Gamma-glutamylcyclotransferase posed a problem of mixed chemistry. At this site, proline-rich loops and aromatic rings lay beside acidic side chains and the end of a helix, so a binder had to cover nonpolar surface without leaving the neighbouring polar groups short of partners.

The target sequence was: MARHFFFYGTLRRDLVTAPSAKLIEGLELVGPATLKGRIFAKFDPRGAYPVLLRDGIGTVHGIVCRGGERFTIRSLAALDRYEGAARAGGEYVRRPMPVMLGRGGAITADAYLYTRRVTPDLIPIPHGDFARWLAETGERPFG

The starting nanobody was: EVQLVESGGGVVQPGGSLRLSCVASRIAVSSVSMAWYRQTPGNQRDWLATIYRKGTTRYADSVKGRFTVSRDNAKNTVYLQMNSLRPEDTALYYCRDPRNDYWGQGTLVTVSS

A model of the two together, with the target as the first chain:
Amino acid sequence: MARHFFFYGTLRRDLVTAPSAKLIEGLELVGPATLKGRIFAKFDPRGAYPVLLRDGIGTVHGIVCRGGERFTIRSLAALDRYEGAARAGGEYVRRPMPVMLGRGGAITADAYLYTRRVTPDLIPIPHGDFARWLAETGERPFG
Amino acid sequence: EVQLVESGGGVVQPGGSLRLSCVASRIAVSSVSMAWYRQTPGNQRDWLATIYRKGTTRYADSVKGRFTVSRDNAKNTVYLQMNSLRPEDTALYYCRDPRNDYWGQGTLVTVSS
């Protein structure tokens, strides 16, 4: 059946930029959602991006999409490569997570989880919403 | 090339106040986010507060309500106002541009009776 993804960062439909938009082309929007976890901002000279940890009691806000007929195994491989999840030691790993849809209840969706320890360079986003954080701070998204 | 110089540390009794300064060169503090950290011996640096590009401020729970970050664009300086100081606030304090891996020498704050 169709694969679901939870995007909380720069691949969110409402945040994605032209260079990365092809990565999500074959995905169909399901809607806003939350999961249990916490996110931090990671800063890079090219902009900020969030990292997700599934620990803690926080709420992370995101967008769920699902694979349509045009979302192929190659499409999935491209996402995994972009996130650094295609190899051991990469920055993210893709895992199924329980997710609460704004409408439609609990589902399972794949999310990209940070594989590394929290270090001082990571700055907390306590409200768990990267899009809101960008608006509040004026920081540029990675890309 | 970016230089950040922290100052204003000293010895203060519990309950006292200090204002730390971070003078920047080669960047405009109005155009970047600036963060404060502190470190005790043998531990990693702890994030305390950030003033973001738009002027929004955020604080770690351990200092919320007691510390205030601000900036003065004319002096190219970021401040950390520390009130109601406690012995556990004793540490070496650093400012940082989070986009860079630059750390200055810091300024020492000692809170003891």

Every structure and outcome here reflected a computed view of the interface, not a laboratory measurement. Residues were numbered sequentially along each chain, not by an antibody scheme.

At the outset, the nanobody's framework lay against target Pro120 and Pro124, CDR1 reached Glu139, CDR2 followed the stretch from Trp133 to Glu139, and CDR3 covered Phe43, Asp121 and Ile123. Each candidate was made from the running best and compared with it.

With leucine in place of binder Tyr52, recognition of the target was predicted to continue essentially unaltered. In CDR2, the tyrosine had hydrogen-bonded to target Trp133 and rested against both it and Thr137. Leucine met Phe43 and Thr137 in a shifted pose, where binder Tyr37 lost target Pro120 and binder Trp47 picked it up. New packing may have offset the losses, and the starting design remained the running best.

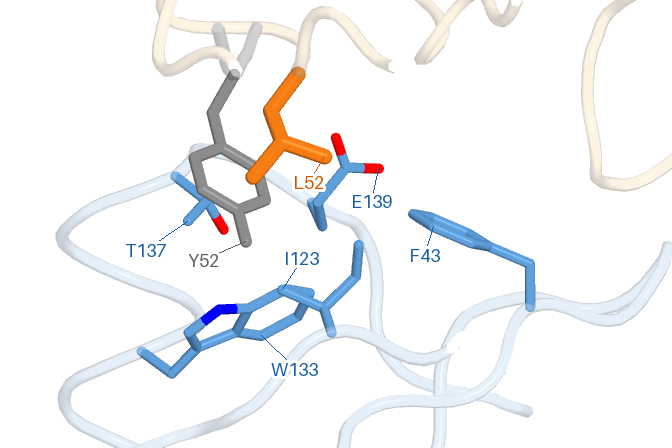
Leucine (new side chain, orange) in place of Tyr52 (old side chain, gray), with target Phe43, Ile123, Trp133, Thr137 and Glu139 in blue. Each close-up shows one of several predicted models, with close polar atoms joined by dashes; the discussion ignores those that don't recur across predictions.

In simulations of the complex, the candidate with tyrosine in place of binder Ser33 was predicted to bind less favorably than the running best. This CDR1 serine had hydrogen-bonded to target Glu139. The candidate had no reliable pose, so crowding of that small polar contact by the ring was only a plausible explanation.

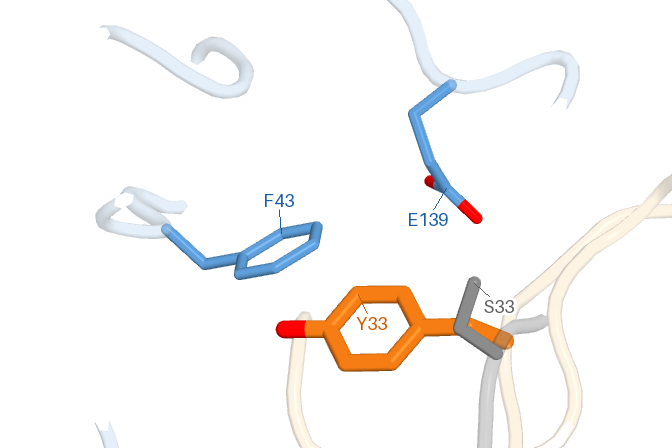
Tyrosine in place of Ser33, near target Phe43 and Glu139.

Glutamine in place of binder Tyr52 was flagged in prediction as probably far looser than the running best. No dependable arrangement emerged to show what became of the contacts with target Trp133 and Thr137. Since leucine had been tolerated, the position seemed to need nonpolar bulk, which a flexible amide supplies poorly.

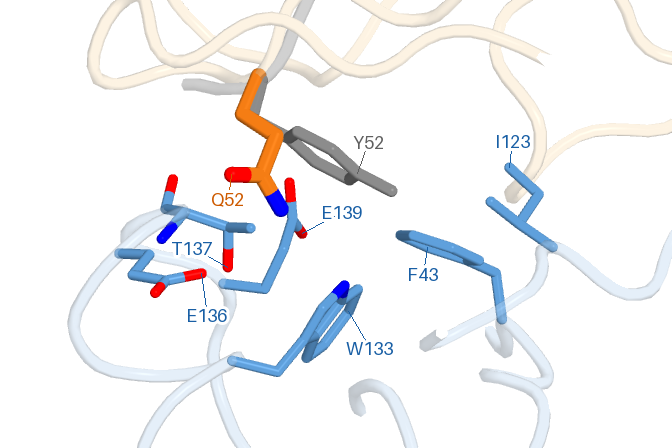
Glutamine in place of Tyr52, laid onto the earlier design's pose near target Phe43, Trp133, Thr137 and Glu139.

With lysine in place of binder Pro98, recognition was expected to deteriorate. The CDR3 proline had sat against target Phe43 and Ile123, whereas the lysine candidate could not be placed with confidence. A long, charged side chain was presumably a poor match for that hydrophobic patch.

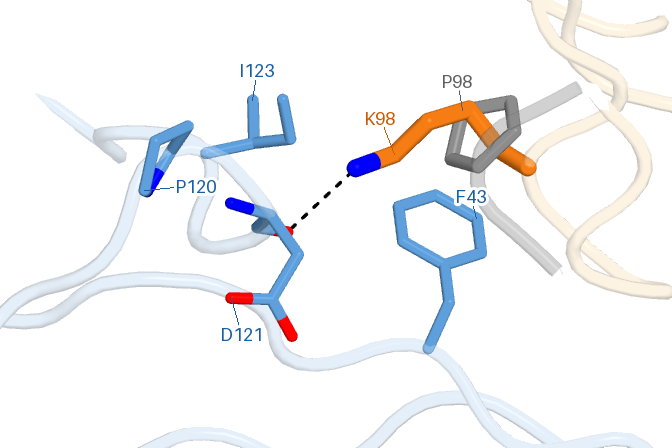
Lysine in place of Pro98, with target Phe43, Pro120, Asp121 and Ile123.

In the modelled complex, tyrosine in place of binder Thr56 gave less favorable binding than the running best. The CDR2 threonine had hydrogen-bonded to the backbone of target Glu136. Tyrosine carries its hydroxyl much farther out and may have been unable to reproduce that bond, though the pose was too uncertain to tell.

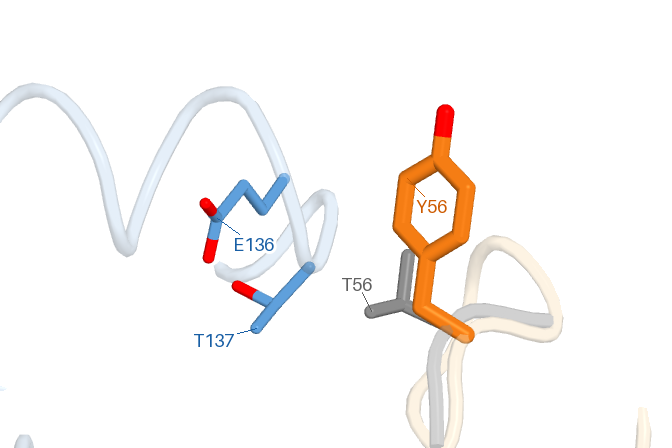
Tyrosine in place of Thr56, beside target Glu136 and Thr137.

Valine in place of binder Pro98 was flagged as tighter in prediction, and this candidate became the running best. Valine covered the same target residues, Phe43 and Ile123. Binder Arg96 gained a hydrogen bond to the backbone of target Asp121, while binder Arg99 lost its packing against Phe43. Binder Arg53 exchanged a bond to the Thr137 backbone for one to Gly138 and approached the target's like-charged Arg140. These mixed changes did not clearly explain the gain; perhaps valine kept the hydrophobic fit while freeing the loop from proline's constraint.

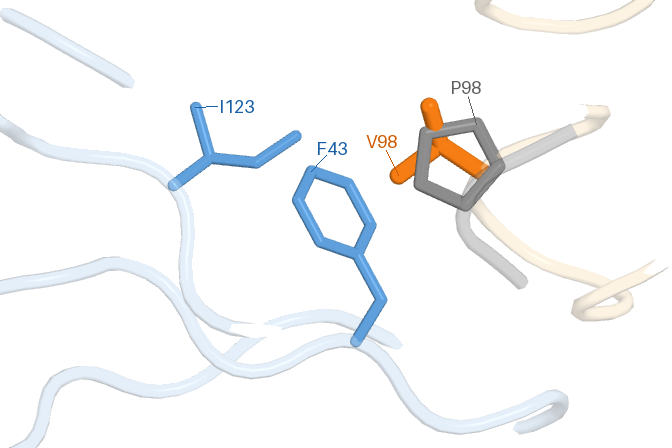
Valine in place of Pro98, with target Phe43 and Ile123.

With tyrosine in place of binder Arg58, recognition was predicted to improve greatly, and the swap was carried forward. The CDR2 arginine had formed a salt bridge with target Glu136. Tyrosine lay against Pro126, His127, Trp133 and Thr137 and hydrogen-bonded to His127 and Glu136. Its ring apparently filled the space between loop and helix while still giving the acid a partner. Elsewhere, binder Gln44 and Trp103 gained contacts with target Val118 and Pro120, respectively. Binder Arg53 moved clear of target Arg140, and binder Lys54 gave up some contact with Thr137 and Gly138.

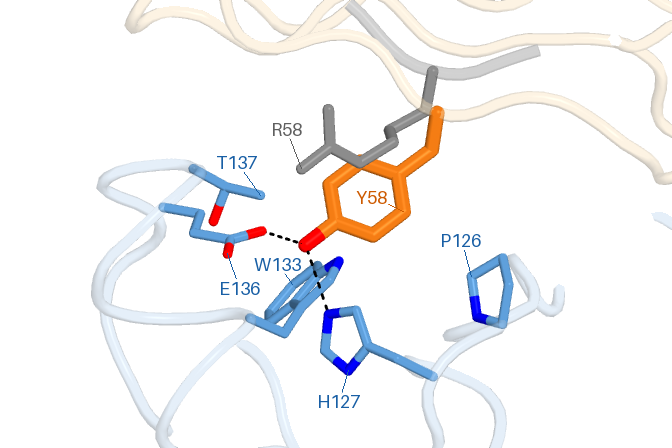
Tyrosine in place of Arg58, among target Pro126, His127, Trp133, Glu136 and Thr137.

In simulations, the candidate with leucine in place of binder Ala35 and glutamate in place of Tyr58 was predicted to bind far less favorably than the running best. Position 35, in CDR1, only grazed the target before and after. Glutamate still touched target Pro126 and His127 but lost the tyrosine's hydrogen bonds and its contact with Trp133 and Thr137. The pose shifted, costing binder Ser33 and Tyr37 their hydrogen bonds. Putting an acid near target Glu136 was a likely liability, although neither swap was tested alone.

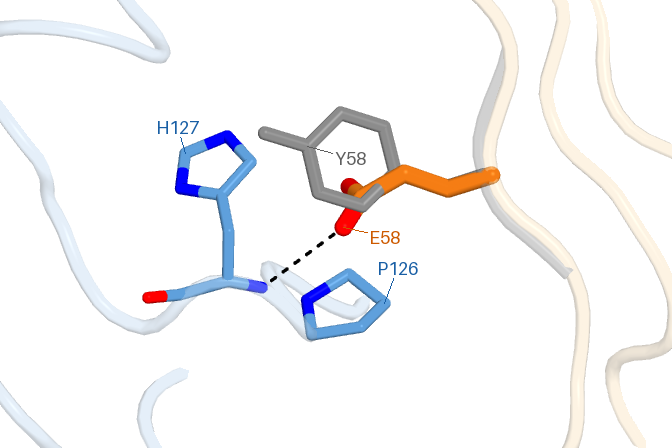
Glutamate in place of Tyr58, with the old binder laid onto the new pose near target Pro126 and His127.

Threonine in place of binder Ser31 was flagged as probably indistinguishable from the running best in predicted binding. Neither side chain made lasting contact with the target from this CDR1 position, so the extra methyl group seemed to have nothing to act on. The swap was not kept.

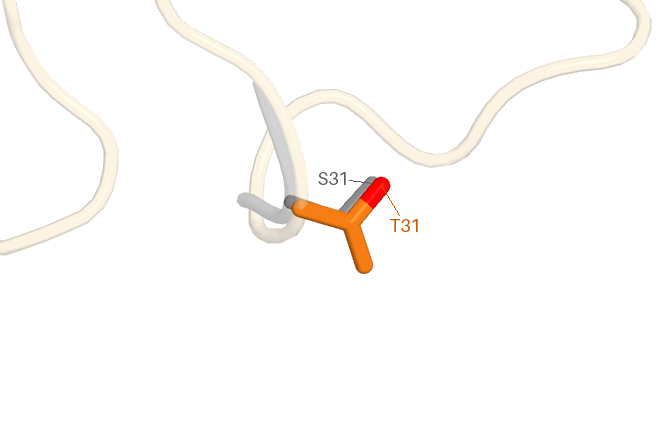
Threonine in place of Ser31, with no target residue close enough to be drawn.

With glutamine in place of binder Arg99 and glycine in place of Asp101, recognition was expected to improve, and both CDR3 swaps entered the running best. Arginine had only brushed target Phe43 and Glu139; glutamine settled against the first and hydrogen-bonded to the second. Position 101 had no persistent target contact in either form. The shorter amide offered the visible explanation, but glycine could have helped by removing a charge or relaxing the loop, so the credit stayed with the pair.

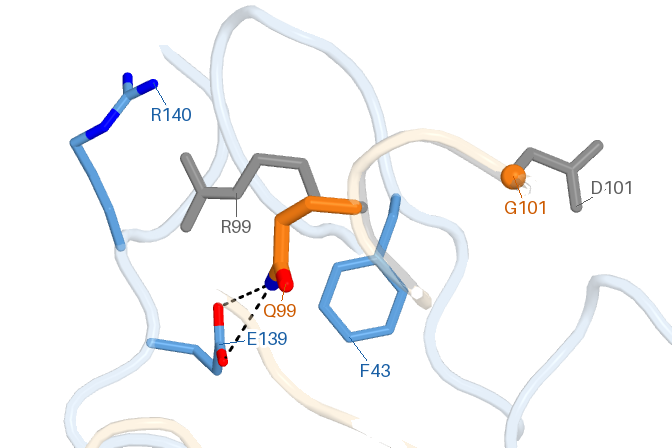
Glutamine in place of Arg99 and glycine in place of Asp101, with target Phe43, Glu139 and Arg140.

The candidate with serine in place of binder Tyr52 was computed to bind less favorably than the running best. Tyrosine had by now spanned target Trp133, Thr137 and Glu139, with a hydrogen bond to Trp133, whereas serine touched only Thr137. Binder Tyr58 also lost target His127, and binder Trp47 lost Pro126. Alongside leucine and glutamine, this suggested that nonpolar bulk mattered more here than the ability to hydrogen-bond.

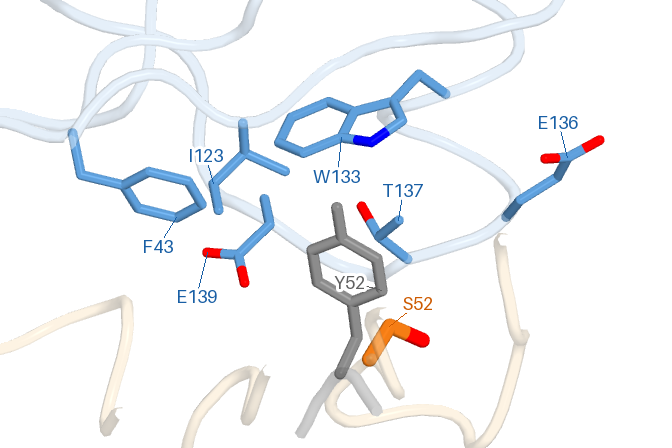
Serine in place of Tyr52, near target Phe43, Trp133, Thr137 and Glu139.

Tyrosine in place of both binder Ser33 and Arg53 was flagged in prediction as much looser than the running best. Both original residues had engaged target Glu139, the serine by a hydrogen bond and the CDR2 arginine by a salt bridge. No trustworthy pose emerged. Bulky, neutral rings probably served that acid poorly, but the swap at 33 had already hurt alone, and the share due to position 53 was unresolved.

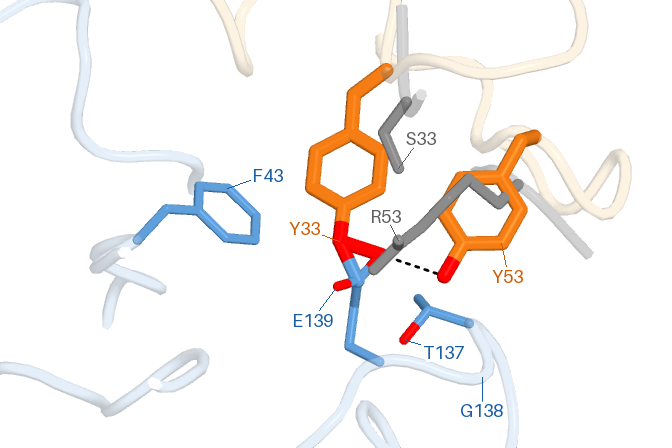
Tyrosines in place of Ser33 and Arg53, with target Phe43, Thr137, Gly138 and Glu139.

With serine in place of binder Thr50 and glutamate in place of Lys54, both in CDR2, recognition was predicted to deteriorate. Position 50 merely skimmed target Ile123 either way. Lysine had hydrogen-bonded to the backbone of target Ala135 and leaned on Thr137; glutamate touched only Gly138, and binder Tyr52 lost its bond to Trp133. The carbonyl-rich end of a helix generally suits a positive charge, which made glutamate the likelier cause, though it was not isolated.

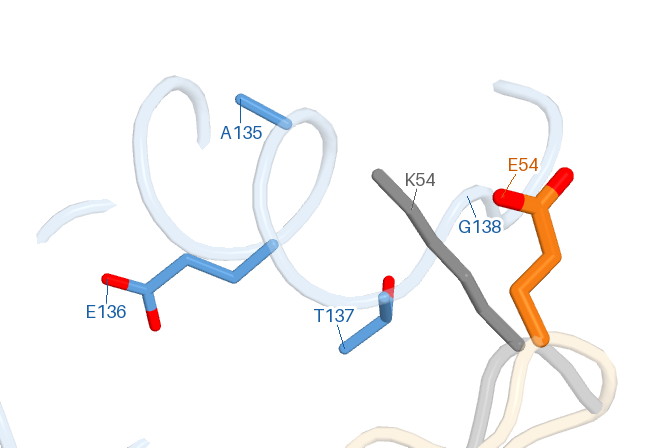
Glutamate in place of Lys54, beside target Ala135, Glu136, Thr137 and Gly138.

In simulations, the candidate with phenylalanine in place of binder Val98 was predicted to bind far less favorably than the running best. The ring retained target Phe43 and Ile123 and also reached Asp121. Binder Arg96 traded its bond to the Asp121 backbone for a salt bridge, binder Thr50 gained Ile123, and binder Arg45 lost Pro120. The contacts alone did not explain so large a drop; the ring may have been too big to fit without strain.

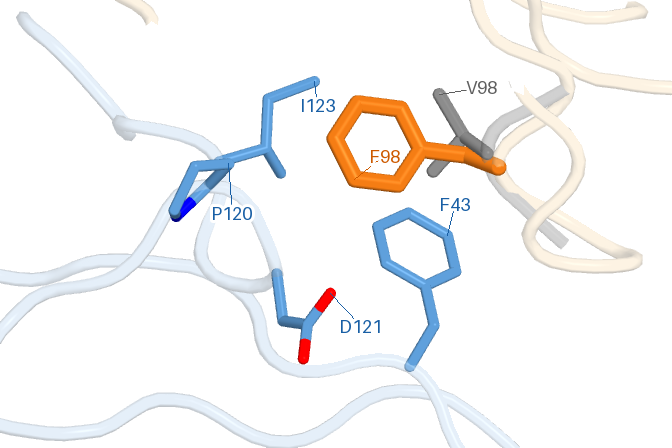
Phenylalanine in place of Val98, with target Phe43, Pro120, Asp121 and Ile123.

Threonine in place of binder Tyr58 was flagged as far looser than the running best in modelled binding. It held none of the tyrosine's contacts with target Pro126, His127, Trp133, Glu136 and Thr137, and binder Trp47 lost Pro126 as well. A hydroxyl without the ring's reach and surface appeared insufficient.

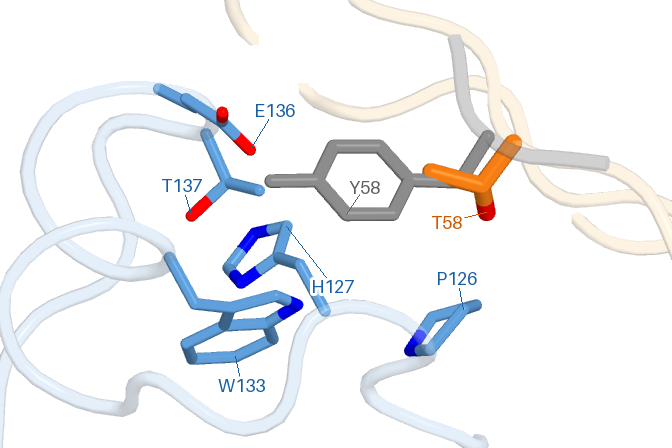
Threonine in place of Tyr58, with target Pro126, His127, Trp133, Glu136 and Thr137.

The best design overall carried tyrosine in place of Arg58, valine in place of Pro98, glutamine in place of Arg99 and glycine in place of Asp101. It was predicted to bind far better than the start, with a confidently modelled interface.

Its sequence was: EVQLVESGGGVVQPGGSLRLSCVASRIAVSSVSMAWYRQTPGNQRDWLATIYRKGTTYYADSVKGRFTVSRDNAKNTVYLQMNSLRPEDTALYYCRDVQNGYWGQGTLVTVSS

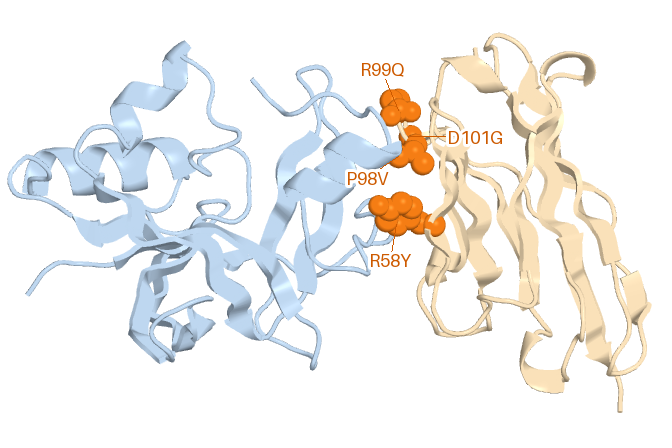
The whole final complex, with the target pale blue, the binder pale orange and the side chains that differ from the start as orange spheres.

The predictions favored tyrosine at binder position 58, joining the target's Pro126–His127 loop to its helix, and a compact hydrophobic residue at 98 against Phe43 and Ile123. They also favored nonpolar bulk at 52 and the pairing of Gln99 with Gly101. Around these, binder Ser33 and Arg53 partnered target Glu139, and Lys54 and Thr56 bonded to the helix backbone. Binder Tyr37, Gln44, Arg45, Trp47, Arg96 and Trp103 held the loop around target Pro120 and Pro124, but were never varied. The predictions argued against lysine or phenylalanine at 98, glutamine or serine at 52, threonine at 58 and tyrosine at 33 or 56. On the weaker evidence of paired swaps, they also disfavored glutamate at 54 or 58, facing an already acidic surface.